# Designing an antibody Fv against a BLUF domain-containing protein

The target is a BLUF domain-containing protein from an unclassified Methylophilus.

Target sequence: MKFVLYTSALDQSKYDPSIVSDIIRHARKQNVKHSITGVLLFDGSTFTQYIEGQADGVDRLMEKILLDERHNRVFIITVGATQTRLYDKWELGYIDLTSQASDPKNIISKKDLNVKAFHKLIDRFVVG

Starting heavy chain (HC) and light chain (LC), each numbered sequentially: VH: EVQLVESGGGLVKPGGSLKLSCAASGFNFRVYGMSWVRQTPEKRLELVAHIERNGEKTYYPDTVKGRFTISRDNAKNTLYLQMSSLKSEDTAMYYCTRGYLLLYTLQYWGQGTTLTVSS VL: DIVMTQSHKFMSTSVGDRVSITCKASQDIKQFHAWYQQRPGQSPKLLIYSANVRQTGVPDRFTGSGSGTDFTFTISSVQAEDLAVYYCQQAYSEPPTFGGGTKLEIK

Predicted structure:
């Protein structure tokens, strides 16, 4: 199996209170369709997402994400191989850091983020 | 199937100019970053230009900066390399390459087109 | 610039043998490393990225390993079609740079 860890930005010029929930609902649908599991963090402006699945399903989903106009500035932190799913119970687990932390944007250091650090970070929060 | 077909190579005198083209098919062109990579007669590989999928950001190594210009037309699925002030050391096979999700991972390569810079 | 060094320009092997090609980066590039194969008269082809992830369609006999500065490419059982030049590459920082290549010859 393959995993992708990436970030994207919510386009503030197109902000609507419902746009985050629409993004998550659509992503869950696509994840079921491609047999993808994963987790998404939102810090108020930036999404950080880990997805995992079979290599062709992951690549097809990433192509759709890159075509999606609802968020932009997609940055791939890393791609790797995995033998097992870490988030097999979730089509997409969601963590809203704005509701679970006092300073959400300082919890994630995108400059030093790697897969190990990301998974340790996920363990600190309630997944919805 | 992913296809990248380069054209426009040839023989040019030092100081001359030439424009390379790369016709892309079999994938969503506007999704991927694209690069030009050259292979010298000594078989050394060098990335000489990169352009992001939306065309907003480009990269050139110092060896060609100011002389080479990469561009793309996402409506025509075509990548370009405009070369000027050509030098003998620019003599190489030039490959069009499609990037992957990771930056500078060169997932697919064309057949190449040859540039020879000689008096 | 990060210098990628392949210490062996040529290596000779036989069909069925295990062979390993090494690559050293002049500074820590973490896992941002790739291997390319160029068969005679062909374009380079991506085999391995992120140090150890096989590109789609690449046979299981090709593996990559390492992180940081030391990287190894291994063919577990060499086939006749594996006659090629193998290039390593860092994708960690600009400019992305390639090794000088290792030509694998089949006896």
């Amino acid at each position: 199996m393959k995993f992708v860890l990436y970030t994207s930005a919510l386009d503030q010029s197109k902000y609507d209170p419902s746009i985050v929930s629409d993004i998550i609902r659509h992503a869950r649908k696509q994840n079921v369709k491609h047999s993808i599991t994963g987790v998404l963090l939102f810090d108020g402006s930036t999404f950080t997402q880990y997805i995992e699945g079979q290599a062709d399903g992951v690549d097809r989903l990433m192509e759709k994400i890159l075509l999606d106009e609802r968020h932009n500035r997609v940055f791939i932190i890393t791609v790797g191989a995995t033998q097992t799913r870490l988030y097999d119970k979730w089509e997409l687990g969601y963590i809203d850091l704005t509701s679970q932390a006092s300073d959400p944007k300082n919890i994630i250091s995108k400059k030093d983020l790697n897969v190990k650090a990301f998974h340790k970070l996920i363990d600190r929060f309630v997944v919805g | 199937e992913v296809q990248l077909v380069e054209s426009g190579g040839g023989l040019v005198k030092p100081g001359g100019s030439l424009k390379l083209s790369c016709a892309a098919s079999g994938f969503n062109f506007r999704v991927y970053g694209m690069s030009w990579v050259r292979q010298t007669p000594e078989k050394r590989l060098e990335l000489v230009a990169h352009i992001e999928r939306n065309g907003e950001k480009t990269y050139y190594p110092d060896t060609v900066k100011g002389r080479f210009t990469i561009s793309r037309d996402n409506a025509k699925n075509t990548l370009y390399l405009q070369m000027s002030s050509l030098k003998s050391e620019d003599t190489a096979m030039y490959y069009c390459t499609r990037g992957y999700l990771l930056l500078y991972t060169l997932q697919y390569w064309g057949q190449g087109t040859t540039l020879t810079v000689s008096s | 610039d990060i210098v990628m060094t392949q210490s062996h320009k040529f290596m000779s092997t036989s069909v069925g043998d295990r062979v390993s090609i090494t690559c050293k980066a002049s500074q820590d590039i973490k896992q941002f490393h790739a291997w390319y194969q160029q068969r005679p008269g062909q374009s380079p082809k991506l085999l391995i990225y992120s140090a150890n992830v096989r590109q789609t369609g690449v046979p299981d006999r090709f593996t990559g390993s390492g992180s940081g500065t030391d990287f190894t490419f291994t063919i577990s059982s060499v086939q006749a079609e594996d006659l090629a030049v193998y290039y390593c590459q860092q994708a960690y920082s600009e400019p992305p740079t390639f090794g000088g290549g290792t030509k694998l010859e089949i006896k």

All structures and binding outcomes here are computed predictions, not measurements.

## CDR-H3 and the loops around it

Problem: The starting design is the first parent. What follows from HC L101F and L102N in CDR-H3, with LC N52A in CDR-L2?

Solution: A predicted gain, and this variant becomes the parent. HC Phe101 keeps the leucine's contacts with target Met62 and Ile76, gives up Val79, and reaches Glu63 and Leu66 on the helix. HC Leu102 lay against target Thr78 and Val79, whereas Asn102 meets Phe75 and Ile76 and hydrogen-bonds to the Ile76 backbone. LC position 52 makes no lasting contact either way. A broader ring and a backbone-binding amide are both plausible contributors.

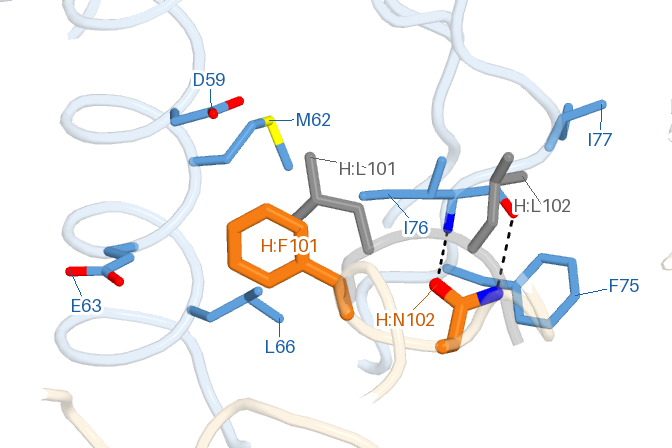
HC L101F and L102N, with old side chains in gray, new ones in orange, and target residues including Met62, Leu66 and Ile76 in blue. Throughout, dashed lines are the polar contacts of just the one model drawn; the text counts only contacts that most of the models share.

Problem: How does a variant with HC R30K in CDR-H1, HC Y100F in CDR-H3 and LC S50E in CDR-L2 fare?

Solution: It is expected to be a much weaker binder. HC Lys30 touches target Leu67 as arginine did. HC Tyr100 hydrogen-bonded to target Asp59 and rested against Asp59 and Val79, but Phe100, lacking the hydroxyl, only grazes Lys2. LC Glu50 trades serine's bond to the target Val79 backbone for one to Thr78. Either lost bond could matter.

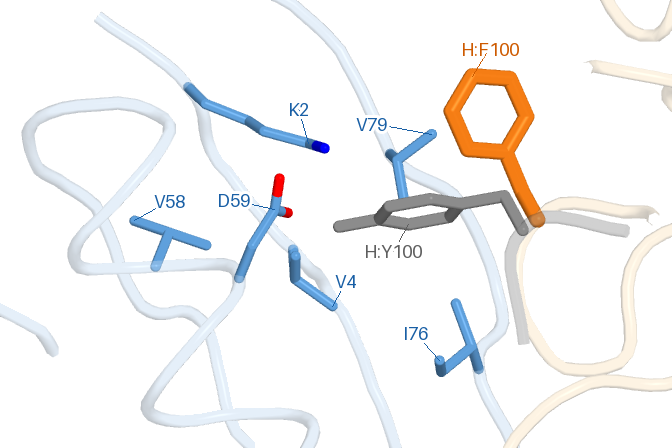
HC Y100F with target Lys2, Asp59 and Val79.

Problem: What is the effect of HC N28I in CDR-H1 together with HC Y100V?

Solution: The pair is expected to hurt. HC Ile28 replaces a hydrogen bond to target Glu63 with packing against Glu63 and Leu67. HC Val100 loses target Asp59 and only brushes Val79. Valine is probably too short to do tyrosine's job, although the edits are not tested separately.

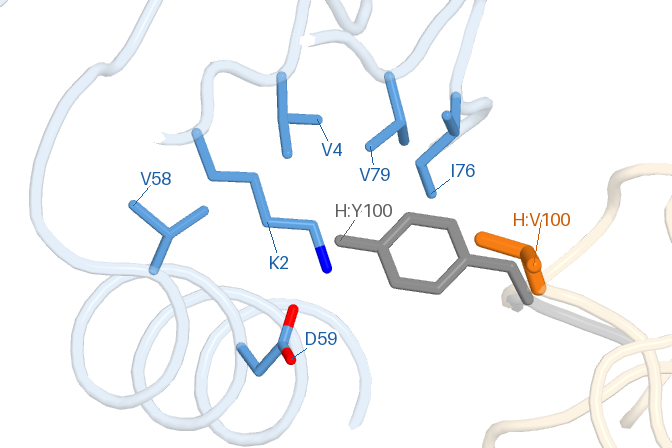
HC Y100V near target Val4, Asp59 and Val79.

## The light chain and the target strand

Problem: LC Y49F changes a framework residue, and LC S50N its neighbor. How does this variant compare with the parent?

Solution: It shows a predicted loss. LC Phe49 still lies against target Val79 but cannot make tyrosine's hydrogen bond to Lys2. LC Asn50 keeps the bond to the target Val79 backbone and adds one to Thr78. The missing hydroxyl is thus the more visible suspect.

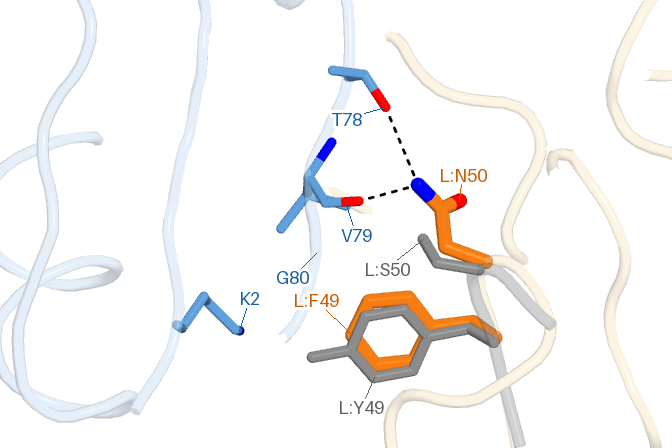
LC S50N and Y49F beside target Lys2, Thr78 and Val79.

Problem: What happens with HC L103I in CDR-H3 plus LC S50L?

Solution: The predicted loss is large. In the parent, HC Leu103 sits against target Ile76 and Val79, and LC Ser50 bonds to the Val79 backbone. The variant cannot be placed reliably, so its contacts are unknown. Leucine has no hydroxyl to offer the strand, and isoleucine branches closer to the backbone, either of which might spoil the fit.

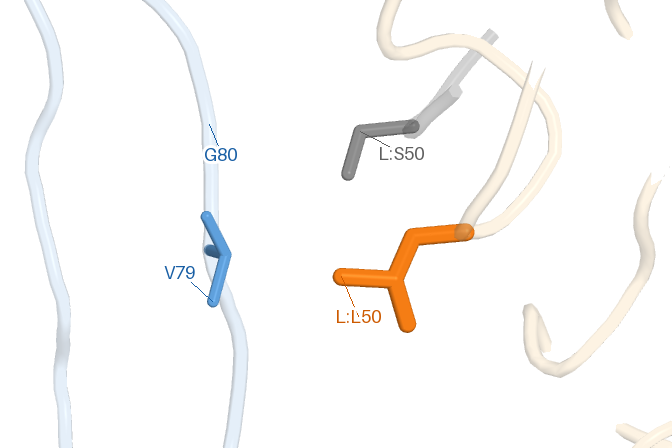
LC S50L with target Val79 and Gly80.

## Hydrogen bonds to helix and strand

Problem: What comes of combining HC Y32H in CDR-H1 with HC N102F?

Solution: These edits are expected to hurt badly. HC Tyr32 both touched and hydrogen-bonded to target Glu63, while His32 holds no stable contact. HC Phe102 spreads over target Val74, Phe75 and Ile76 but forfeits the Ile76 backbone bond. The added nonpolar surface apparently cannot make up for the lost polar links.

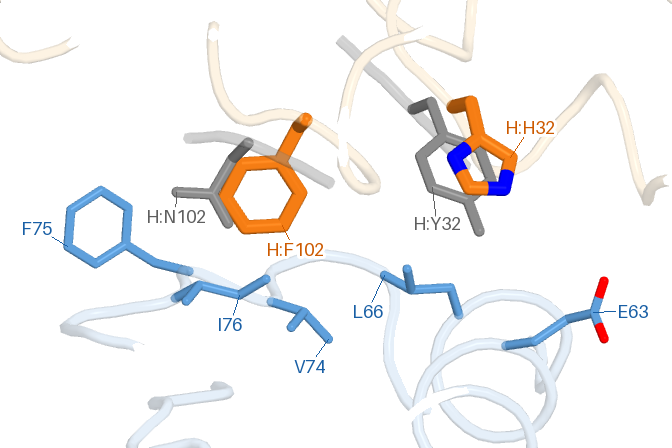
HC N102F and Y32H with target Glu63, Val74, Phe75 and Ile76.

Problem: A variant carries HC Y32N, HC N102Q and LC Y49R. What is the prediction?

Solution: A far weaker binder is expected. No dependable pose emerges, so new contacts cannot explain the result. The edits remove the tyrosines that bonded to target Glu63 and Lys2 and lengthen the amide that reached the Ile76 backbone. Polarity alone may be insufficient without matching shape and reach.

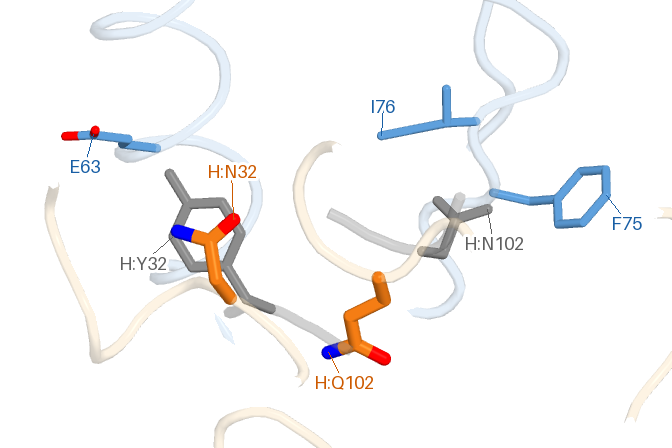
HC N102Q and Y32N near target Glu63, Phe75 and Ile76.

Problem: How does the parent respond to HC Y100H with LC Y49G and S50G?

Solution: With a large predicted loss. HC His100 retains target Val79 but loses Asp59. LC Gly49 gives up target Lys2 and Val79, and LC Gly50 merely skims Thr78 in place of bonding to Val79. The binder shifts, and LC Lys30 forms a salt bridge with target Asp112. That new contact seems a poor exchange for the original hold on helix and strand.

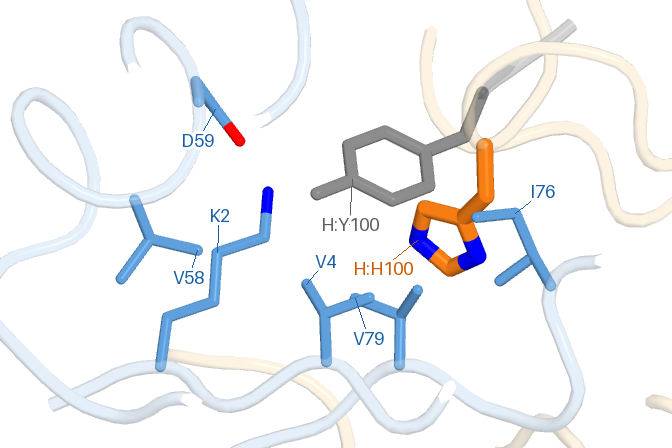
HC Y100H among target Lys2, Asp59 and Val79.

## CDR-H1 and the other heavy-chain loops

Problem: What do HC N28P in CDR-H1 and HC T105I in CDR-H3 do together?

Solution: They are expected to help, and both pass into the new parent. HC Pro28 exchanges asparagine's hydrogen bond to target Glu63 for packing against Glu63 and Leu67. HC Ile105 just reaches target Val79, where threonine had no lasting contact. Elsewhere, HC Arg30 gains a bond to the target Leu67 backbone, HC Tyr100 meets target Val4, and HC Leu103 meets target Thr78. Proline may steady its loop against the helix, but the credit cannot be divided between the edits.

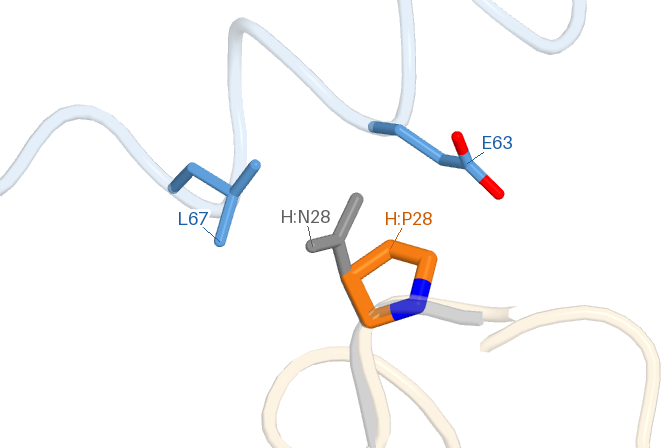
HC N28P beside target Glu63 and Leu67.

Problem: Where do HC Y32I, Y100A and F101H leave the design?

Solution: At a steep predicted loss. The pose is too uncertain to read. In the parent, these aromatic residues supply hydrogen bonds to target Glu63 and Asp59 and cover Val4, Met62, Leu66, Ile76 and Val79. Smaller or more polar replacements probably leave much of that surface unmatched.

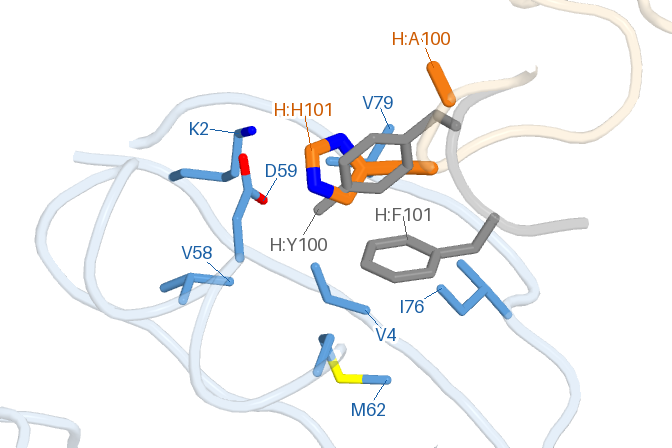
HC F101H and Y100A, laid onto the parent's pose, with target Asp59, Met62, Ile76 and Val79.

Problem: What is expected from HC Y32K and L103K, along with HC R53P in CDR-H2?

Solution: A much weaker binder is predicted, again without a trustworthy pose. In the parent, HC Tyr32 bonds to target Glu63, HC Arg53 bonds to the target Leu66 backbone, and HC Leu103 covers target Ile76, Thr78 and Val79. A charge on that largely nonpolar patch may be costly, and proline cannot donate arginine's hydrogen bond.

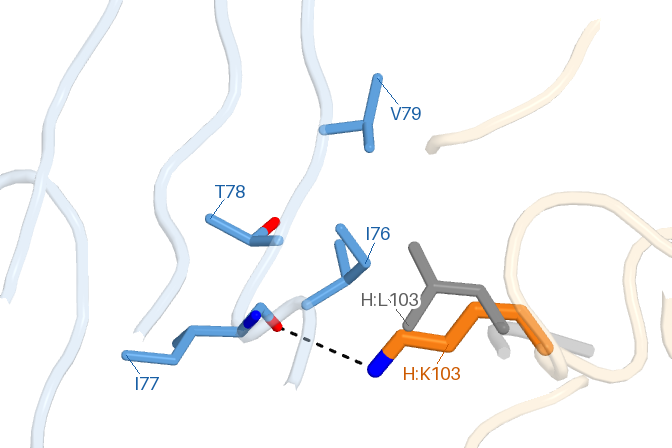
HC L103K with target Ile76, Thr78 and Val79.

Problem: How does HC V31S in CDR-H1 perform alongside HC N102H?

Solution: The combination is expected to hurt. HC Val31 lay against target Leu66 and Leu67, whereas Ser31 touches Glu63 and Leu66 and bonds to the Glu63 backbone. HC His102 preserves asparagine's contacts, including the backbone bond. However, HC Arg30 loses its bond to target Leu67, and HC Leu103 leaves target Thr78 and Val79, so the cost may lie with these neighbors.

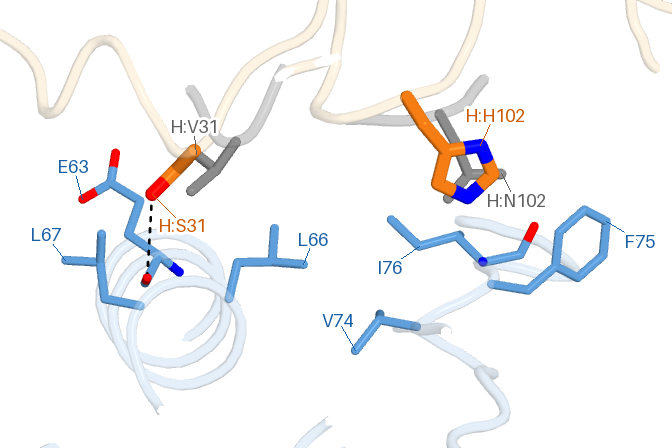
HC N102H and V31S with target Glu63, Leu66, Leu67 and Ile76.

Problem: What is the outcome of HC P28D, V31I and R53Q?

Solution: A predicted loss. HC Ile31 adds target Glu63 to valine's contacts, but HC Asp28 keeps only a faint touch on Leu67, perhaps because its charge sits poorly near Glu63. HC Gln53 loses the backbone bond to target Leu66 and hardly reaches that residue, while HC Arg30 lets go of Leu67. The hold on the helix appears looser overall.

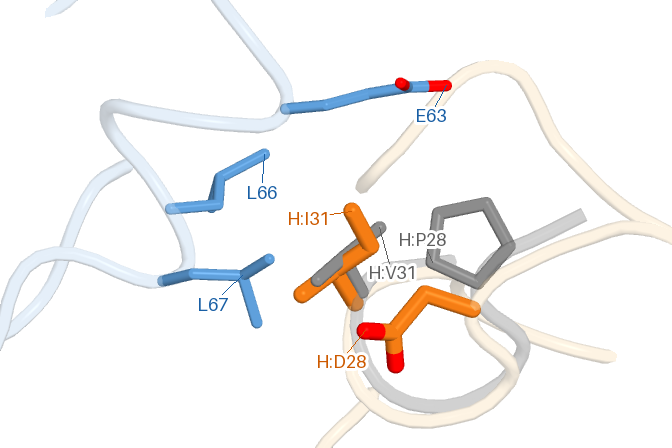
HC V31I and P28D near target Glu63, Leu66 and Leu67.

## The light chain around target Thr78

Problem: What results from LC F32V in CDR-L1 with LC S50Q?

Solution: Predicted binding is essentially unchanged, and the parent stays. LC Val32 loses phenylalanine's contact with target Thr78. LC Gln50 keeps the bond to the target Val79 backbone and adds one to Thr78. The changes may offset each other, or each may matter little.

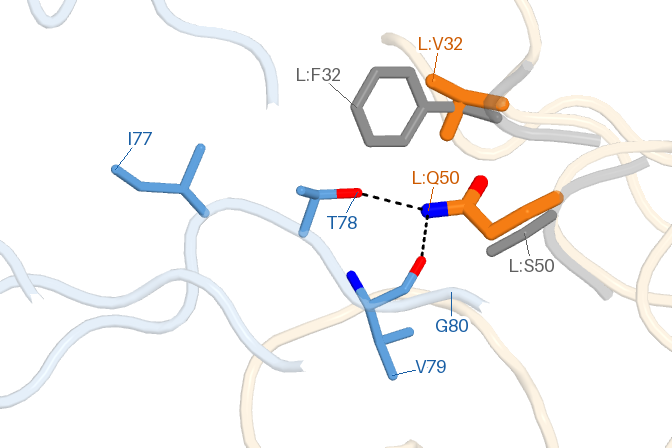
LC S50Q and F32V beside target Thr78 and Val79.

## What this target wants from a binder

The best design carries HC N28P, L101F, L102N and T105I with LC N52A. It is expected to be a much stronger binder than the start, and its interface is modelled with confidence.

Its sequence: VH: EVQLVESGGGLVKPGGSLKLSCAASGFPFRVYGMSWVRQTPEKRLELVAHIERNGEKTYYPDTVKGRFTISRDNAKNTLYLQMSSLKSEDTAMYYCTRGYFNLYILQYWGQGTTLTVSS VL: DIVMTQSHKFMSTSVGDRVSITCKASQDIKQFHAWYQQRPGQSPKLLIYSAAVRQTGVPDRFTGSGSGTDFTFTISSVQAEDLAVYYCQQAYSEPPTFGGGTKLEIK

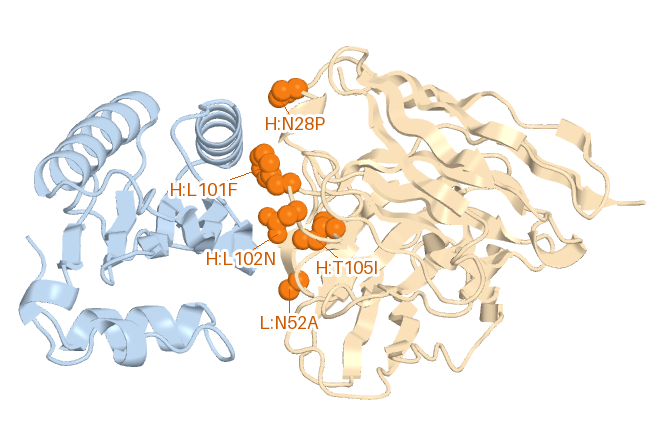
The whole final complex, with the target pale blue, the binder pale orange and side chains that differ from the start as orange spheres.

The predictions favor a CDR-H3 that spans the target's helix and strand. That means tyrosine at HC 100 to bond with Asp59, a large nonpolar ring at HC 101 over Met62 and Leu66, a compact polar side chain at HC 102 for the Ile76 backbone, and leucine at HC 103 against Ile76 and Val79.

Along the helix, they favor HC Pro28 and Val31 for packing, HC Tyr32 for target Glu63, and HC Arg30 and Arg53 for the backbone of target Leu67 and Leu66. At target Val79, they favor LC Tyr49 and a neutral hydrogen-bonding side chain at LC 50, either serine or, in the one combination tried, glutamine.

The predictions argue against replacing these tyrosines, putting a charge at HC 103, or giving up bonds to the target backbone. Because every variant combines edits, each preference for a single position remains an inference.